Antibody variants against a Streptomyces acyl-CoA thioesterase

Our target was an acyl-CoA thioesterase from Streptomyces, and our binder an antibody Fv.

The target sequence: MARYTFHCPLRWSDSDTNQHINNVAFARYLEEARVHLQYDMTRALADRAPKDTAYIVARQEIAFRRPLLYRPEPVTIETWVTKIAGASLVLAYEIKDGEDVYATASSTLVSFNTVQQRPARLSDAERDYLTPLLEA

The starting design: VH: EVQLVESGGGLIQPGGSLRLSCAASGLTLSTYYMSWVRQAPGKGLEWVSVILLNGSTYYADSVKGRFTISRDNSKNTLYLQMNSLRAEDTAVYYCARGMFMIDSWGQGTLVTVSS VL: DIQMTQSPSSLSASVGDRVTITCQASQDKNSMRNWYQQKPGKAPKLLIYDELILQTGVPSRFSGSGSGTDFTFTISSLQPEDIATYYCQQFFARSITFGQGTRLEIK

The two are predicted to dock like this:
Amino acid sequence: MARYTFHCPLRWSDSDTNQHINNVAFARYLEEARVHLQYDMTRALADRAPKDTAYIVARQEIAFRRPLLYRPEPVTIETWVTKIAGASLVLAYEIKDGEDVYATASSTLVSFNTVQQRPARLSDAERDYLTPLLEA
Amino acid sequence: EVQLVESGGGLIQPGGSLRLSCAASGLTLSTYYMSWVRQAPGKGLEWVSVILLNGSTYYADSVKGRFTISRDNSKNTLYLQMNSLRAEDTAVYYCARGMFMIDSWGQGTLVTVSS
Amino acid sequence: DIQMTQSPSSLSASVGDRVTITCQASQDKNSMRNWYQQKPGKAPKLLIYDELILQTGVPSRFSGSGSGTDFTFTISSLQPEDIATYYCQQFFARSITFGQGTRLEIK
């Protein structure tokens, strides 16, 4: 079992009037984790990385478990894969400190060719990279 | 629980106009692709329109230039403005969540275009 | 310009039977292909997306497959509650196209 780990800095300006990190900020933190994973994959694939494609979020759900207060230390975001399909995959996330989970989430992503404006199948190289992150 | 509730259907004469509304609860409309899909009585499903996250809109050829999809984020409501209505526009109109796949549907509102 | 040919248009089968419905698209691969169930008097429901993936909460007797322009939907053991019309659907270049539907009845 392998999960992708991102240490996400918090911003003071993300706090609401209740001194809690705003719910909108959680979506931005998930995006940062997702983007970092994508950059790491692109670098690992090098010349095998698909061209003219992007992952588009088709749908996303976030469950808020505990309030997160601002602090200078980053929060941990673990990201893994729960499904790999033809042109789509599902990511799952935990935003946490050790066993203390602040939020859980799920994103369904579609691989999309931005020139042809159509879904693009995940390549064998992409599948090989993502499979170690897969948990049932 | 996600719920999509359509309203604004009814009987209208050819050439008339009608605006459908879809009230959403259990989701924030602005964070999802939203579609309209229609079904003529006794017939199959026909996609009508989609609005993307950035506000871009796309339409089936059969309604392009006559129908306009829009949303009001402050009311969490999706709209379909239907102009220059024709008999072939008679259908149940479904508010639907999604574009790549449609994973939530309202119960529909009937539009009848008849003289 | 995409056309979807769904077959058969209607089907009658017994409880426990294996049922297969096929769609053929006029254009080939690199599209999102999905299956929907619509029970009488109800709104449609997503069963399968991206040819193979069961939507959450969908029973495992439902499955899908695809090859080239053809993709199929299978019920491994038909149940009485599966009375419905089934639609295939393809997403391509920001256009969404449904098949004509297959009305499934229990003998």

The site comprised strand residues from Ile56 to Glu61, a strand-loop-strand segment from Lys83 to Val90, the strand carrying Thr108, Val110 and Phe112, and the stretch from Gln116 to Arg121. Numbering ran sequentially along each chain, without an antibody scheme. Every structure and binding effect here was computed, and none was measured.

Heavy-chain F100Y with light-chain S31I, compared with the starting design, was predicted to reduce affinity sharply. Phe100 had packed against the target's Ile56, Ala58, Val110 and Phe112, while Ser31 only grazed Pro119. No reliable pose emerged, although a hydroxyl might plausibly suit that nonpolar patch poorly.

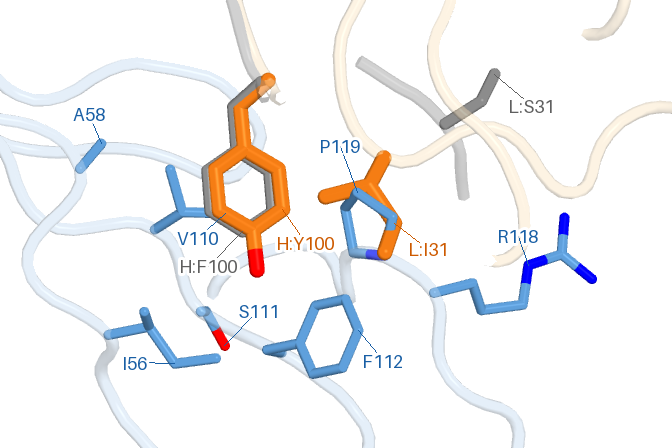
Heavy-chain F100Y and light-chain S31I, laid onto the earlier pose near target Ile56, Phe112 and Pro119, with old side chains gray, new ones orange and target residues blue. These views use one predicted model apiece and draw its polar contacts as dashes; the text counts only contacts that most of the models share.

On our prediction, heavy-chain Y33R with light-chain Y49A would make binding weaker. Tyr33 had rested on the target's Ile56, and Tyr49 had brushed Arg59, Lys83, Ser88 and Val90. With both rings gone, the variant could not be placed reliably, and neither change could be singled out.

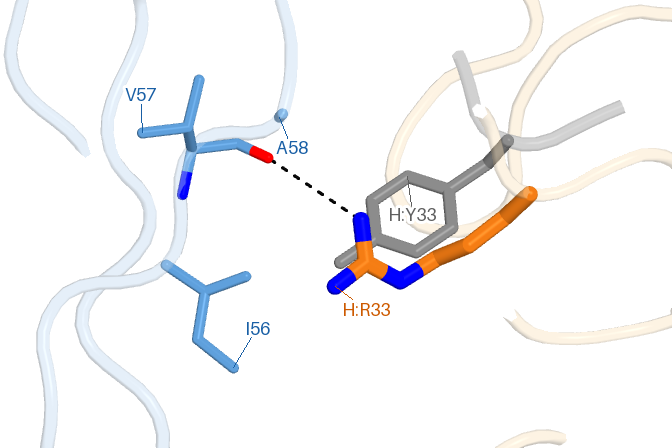
Heavy-chain Y33R beside target Ile56, Val57 and Ala58.

With heavy-chain D103T and light-chain D50N, the antibody was expected to bind far worse. Asp103 had formed a salt bridge with the target's Arg59. Asp50 had hydrogen-bonded to the backbone of Gly86, Ala87 and Ser88, and to the Ser88 side chain. Both charges were removed, and the pose became uncertain.

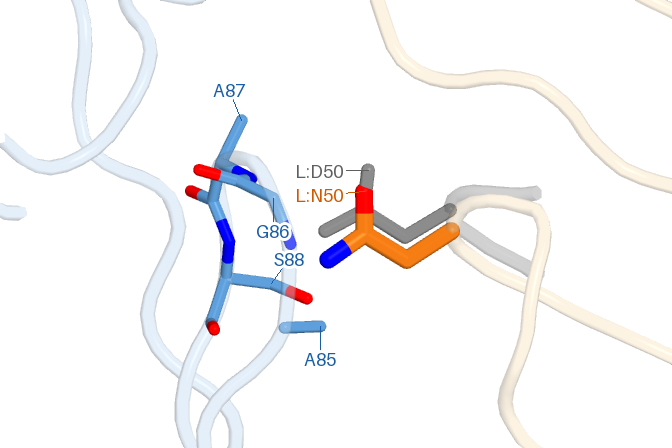
Light-chain D50N, laid onto the earlier pose at target Ala85 to Ser88.

The light-chain D50T variant looked, in the model, like a far worse binder. This change alone left no dependable pose. A carboxylate can accept hydrogen bonds from several backbone amides at once, so I infer that threonine could not hold the target's loop as Asp50 had.

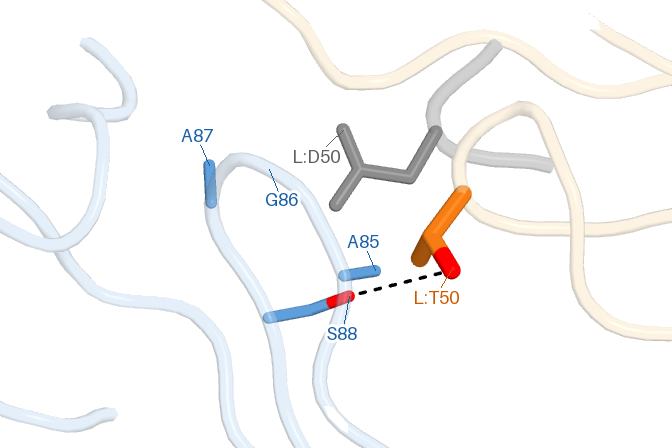
Light-chain D50T at target Ala85 to Ser88.

For light-chain S31A with Y49F, predicted affinity was essentially unaltered. Ala31 gave up a faint contact with the target's Pro119, and Phe49 packed on Thr108 in place of tyrosine's glancing contacts. Neither hydroxyl seemed to matter much, and we kept the starting design.

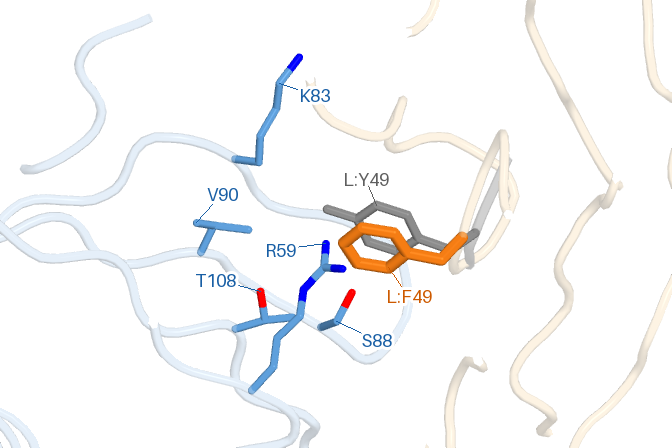
Light-chain Y49F among target Arg59, Lys83, Ser88, Val90 and Thr108.

Light-chain N30D was predicted to enhance affinity. Asn30 had packed on the target's Arg118, whereas Asp30 only skimmed Arg118, Pro119 and Arg121. A negative charge near two arginines may have helped, even without a salt bridge. This variant became the current lead.

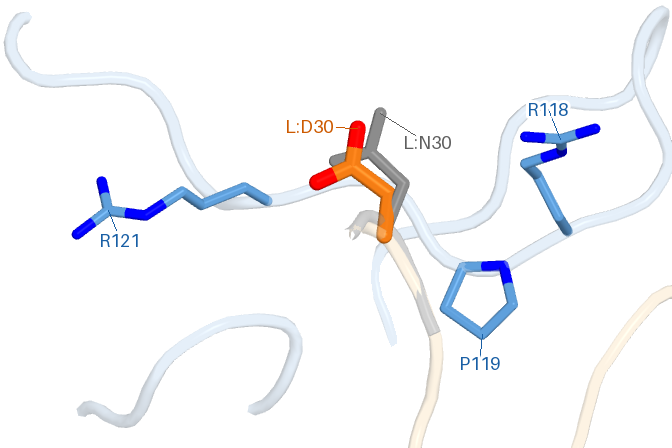
Light-chain N30D near target Arg118, Pro119 and Arg121.

By the calculation, light-chain I53L with A93S would make binding stronger. Leu53 covered the target's Lys83 and Ala85, as isoleucine had, and Ser93 retained a hydrogen bond to the Gln117 backbone. Elsewhere on the light chain, Met32 gained packing on Pro119, Asp50 on Ser88 and Leu52 on Ala85, while Phe91 lost Phe112. The fit may have grown snugger overall, and both changes were carried forward.

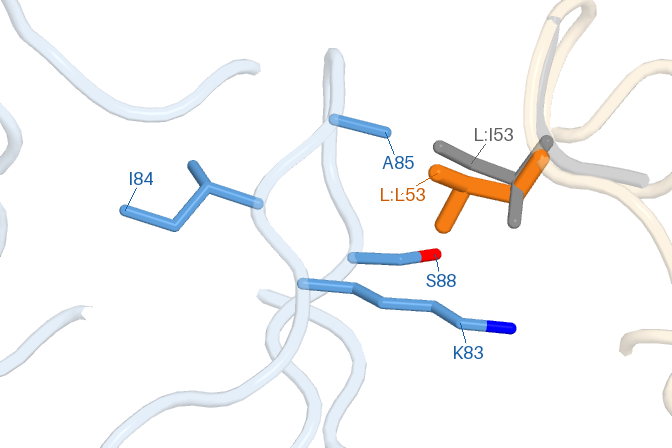
Light-chain I53L beside target Lys83, Ile84, Ala85 and Ser88.

If heavy-chain F100D and light-chain L53I were made, the model said, the antibody would bind far worse. No trustworthy pose remained. Isoleucine had already sat against the target's Lys83 and Ala85 in the starting design, so I suspect mainly the charge introduced where Phe100 met the nonpolar patch.

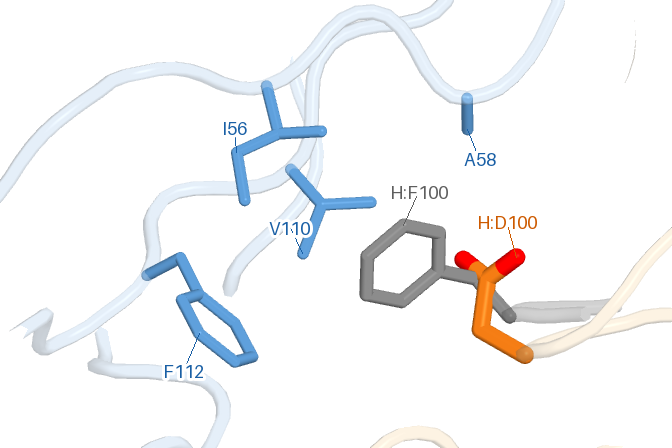
Heavy-chain F100D, laid onto the earlier pose at target Ile56, Ala58, Val110 and Phe112.

Heavy-chain F100Y with light-chain S93Y looked computationally like a far worse binder than the current lead, again without a reliable pose. Tyrosine might have crowded the target's Gln117, where Ser93 had bonded. Still, each replacement of Phe100 had accompanied a large setback, though always with a second change.

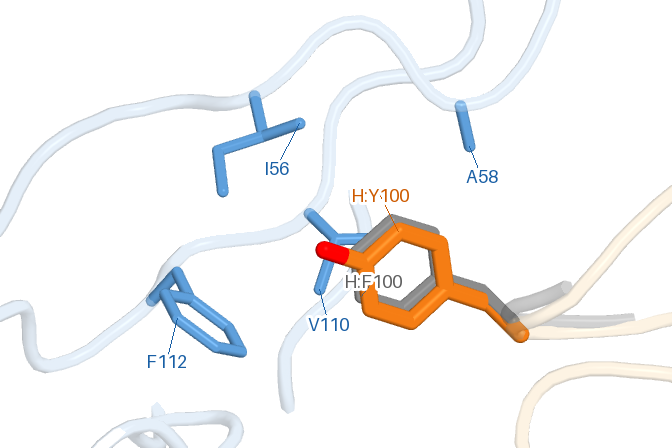
Heavy-chain F100Y, laid onto the earlier pose at target Ile56, Ala58, Val110 and Phe112.

Predicted affinity for heavy-chain Y32N with light-chain D30S was about unchanged. Asn32 lost tyrosine's packing on the target's Arg59 and its hydrogen bond to the Gln60 backbone. Ser30 replaced aspartate's loose contacts with a hydrogen bond to the Pro119 backbone. The effects may have cancelled, or both been small, and the current lead stayed.

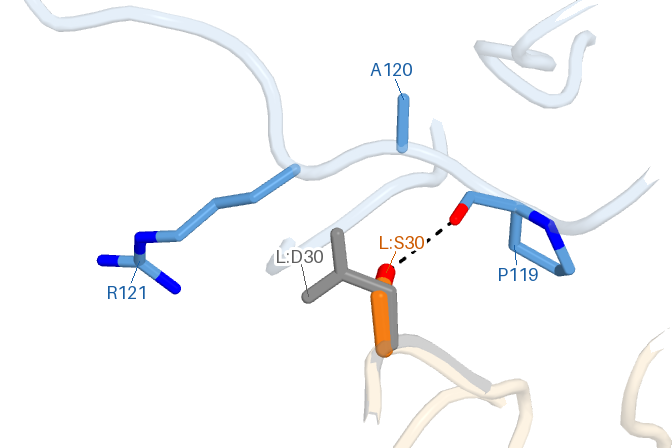
Light-chain D30S near target Pro119, Ala120 and Arg121.

Light-chain Q55D with R94N, compared with the current lead, was predicted to reduce affinity. Asp55 turned a hydrogen bond with the target's Arg59 into a salt bridge, and Asn94 still bonded to Gln117. Heavy-chain Asp103 also no longer lay close to the like-charged Glu61. These seemingly favorable contacts did not explain the result.

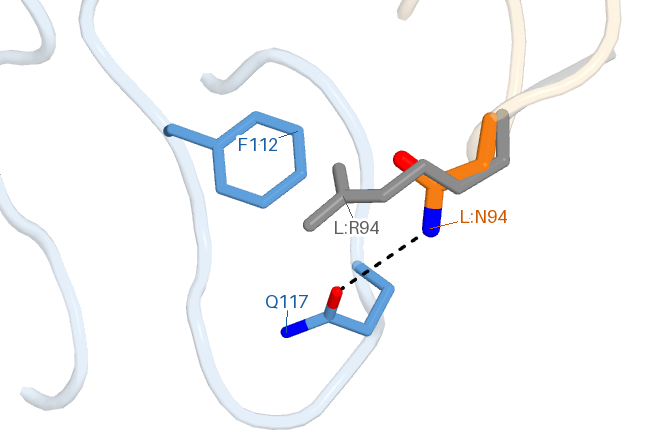
Light-chain R94N beside target Phe112 and Gln117.

On this prediction, heavy-chain Y33M with light-chain D30V would make binding much weaker. Tyr33 had lightly touched the target's Ile56 to Ala58, and Asp30 its Arg118 to Arg121. Such faint contacts hardly accounted for the loss of a reliable pose, although valine offered nothing polar to those arginines.

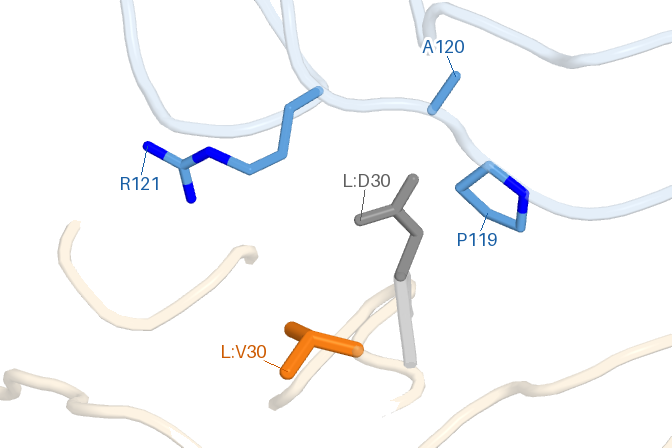
Light-chain D30V near target Pro119, Ala120 and Arg121.

Given heavy-chain Y32E and light-chain M32F, the antibody was expected to bind better. Glu32 lost tyrosine's hold on the target's Arg59 and Gln60 and made no lasting contact. Phe32 kept methionine's packing on Val110 and exchanged Pro119 for Ser88, while light-chain Asp50 gained Ala87 and Phe91 regained Phe112. The ring may have filled this space better, but the changes were not separated. Both joined the current lead.

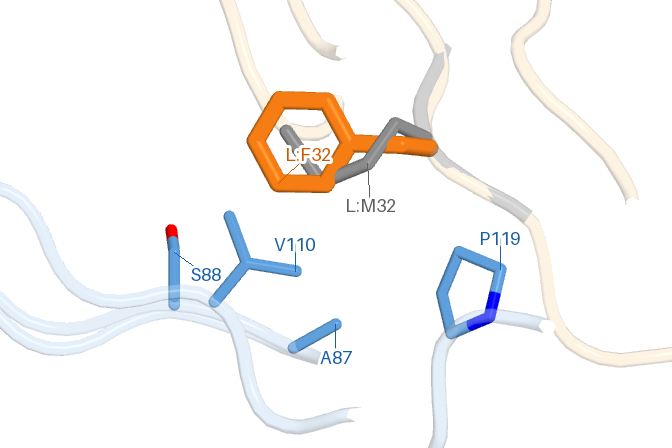
Light-chain M32F among target Ala87, Ser88, Val110 and Pro119.

The light-chain D50S and L54Y variant was modelled as a far worse binder. Ser50 kept a hydrogen bond to the target's Ser88 but lost the loop's backbone bonds and packing. Tyr54 lost the main-chain bond that Leu54 had made to Lys83. A new bond from light-chain Tyr49 to Arg59 evidently did not compensate, consistent with the loop needing aspartate.

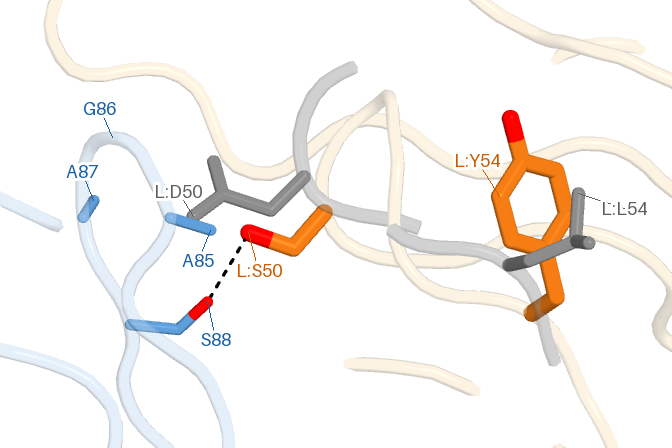
Light-chain D50S and L54Y, with target Ala85 to Ser88.

For light-chain K29I with L53I, predicted affinity was compromised. Ile29 removed a positive charge near the target's Arg118, and Ile53 added Val90 to its contacts with Lys83 and Ala85. However, the pose shifted: heavy-chain Phe100 traded Ala58 for Pro119, and light-chain Phe32 traded Ser88 for Gly86. That rearrangement may have outweighed the local gains.

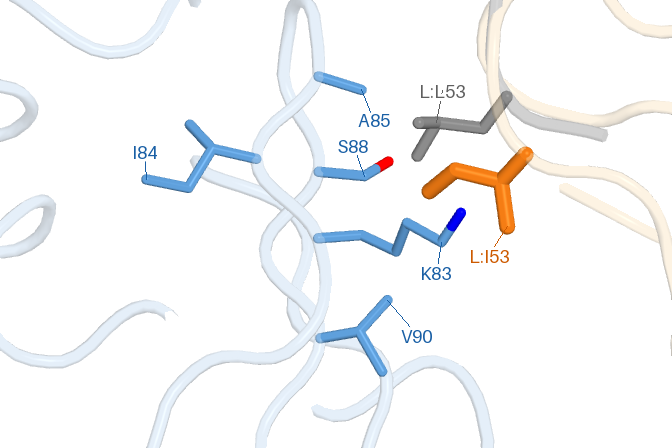
Light-chain L53I among target Lys83, Ala85, Ser88 and Val90.

Heavy-chain M101L with light-chain L52I was predicted to enhance affinity over the current lead. Leu101 packed on the target's Arg59, where methionine had met Ala58. Ile52 stayed on Ala85, and light-chain Asp50 gained packing on Gly86. These modest changes of hydrophobic shape perhaps improved the fit, and both were kept.

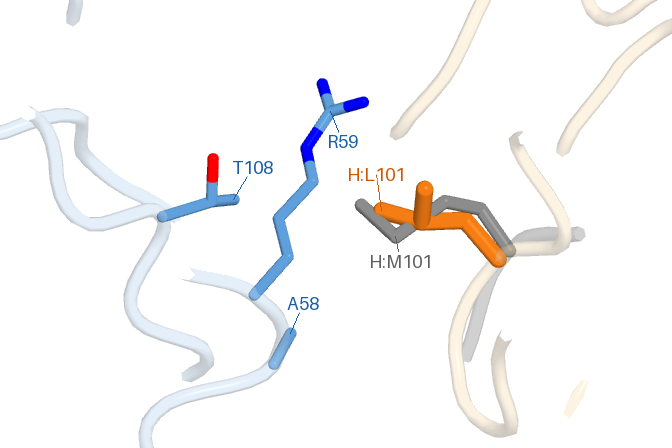
Heavy-chain M101L near target Ala58, Arg59 and Thr108.

By the calculation, heavy-chain D103Y with light-chain F32V would make binding weaker. Tyr103 packed on the target's Arg59, ending both the salt bridge and the unfavorable proximity to Glu61. Val32 reached Pro119 but lost Ala87, Ser88 and Val110. Heavy-chain Leu101 and light-chain Asp50 and Phe91 also lost packing, suggesting a generally looser interface.

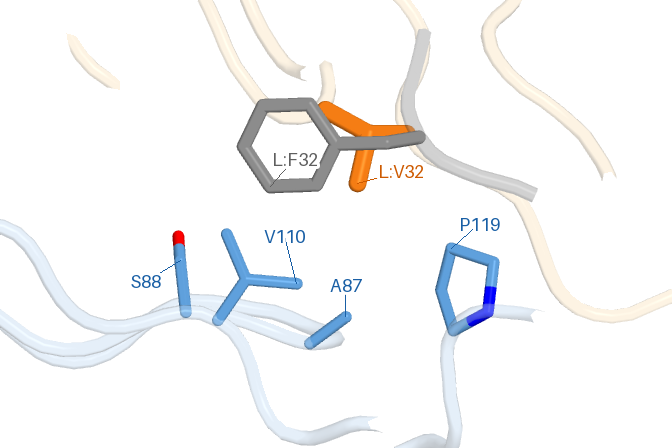
Light-chain F32V among target Ala87, Ser88, Val110 and Pro119.

The best design overall therefore carried heavy-chain Y32E and M101L, with light-chain N30D, M32F, L52I, I53L and A93S. Its modelled interface was confident, and it was predicted to bind far better than the start.

The final design: VH: EVQLVESGGGLIQPGGSLRLSCAASGLTLSTEYMSWVRQAPGKGLEWVSVILLNGSTYYADSVKGRFTISRDNSKNTLYLQMNSLRAEDTAVYYCARGMFLIDSWGQGTLVTVSS VL: DIQMTQSPSSLSASVGDRVTITCQASQDKDSFRNWYQQKPGKAPKLLIYDEILLQTGVPSRFSGSGSGTDFTFTISSLQPEDIATYYCQQFFSRSITFGQGTRLEIK

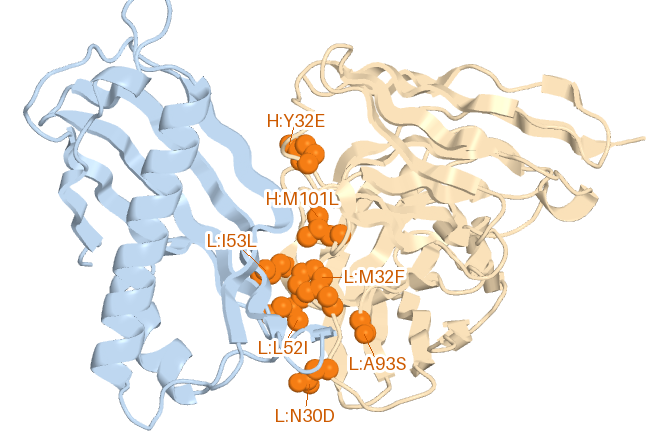
The whole final complex, with the target pale blue, the binder pale orange and side chains that differ from the start as orange spheres.

So what did this target want? The predictions favored, most clearly, aspartate at light-chain 50, bonding to the target's Gly86 to Ser88 loop. They also favored phenylalanine at heavy-chain 100 on the Ile56, Ala58, Val110 and Phe112 patch, and aspartate at heavy-chain 103 opposite Arg59, though these were only tested in paired changes.

Around those anchors, the favored design used hydrophobic packing: light-chain Phe32 on Val110, Phe91 on Phe112 and Pro119, Ile52 and Leu53 around Ala85, and heavy-chain Leu101 on Arg59. Light-chain Gln55 bonded to Arg59, Ser93 and Arg94 bonded to Gln117, and light-chain 30 suited a small polar residue, aspartate or perhaps serine.

The predictions argued against neutral replacements for either anchoring aspartate, polar groups at heavy-chain 100 and, more tentatively, losing heavy-chain Tyr33 or shrinking light-chain Phe32. Nor did they reward every apparent gain: variants that added a salt bridge or removed a like-charge pairing could still fare worse.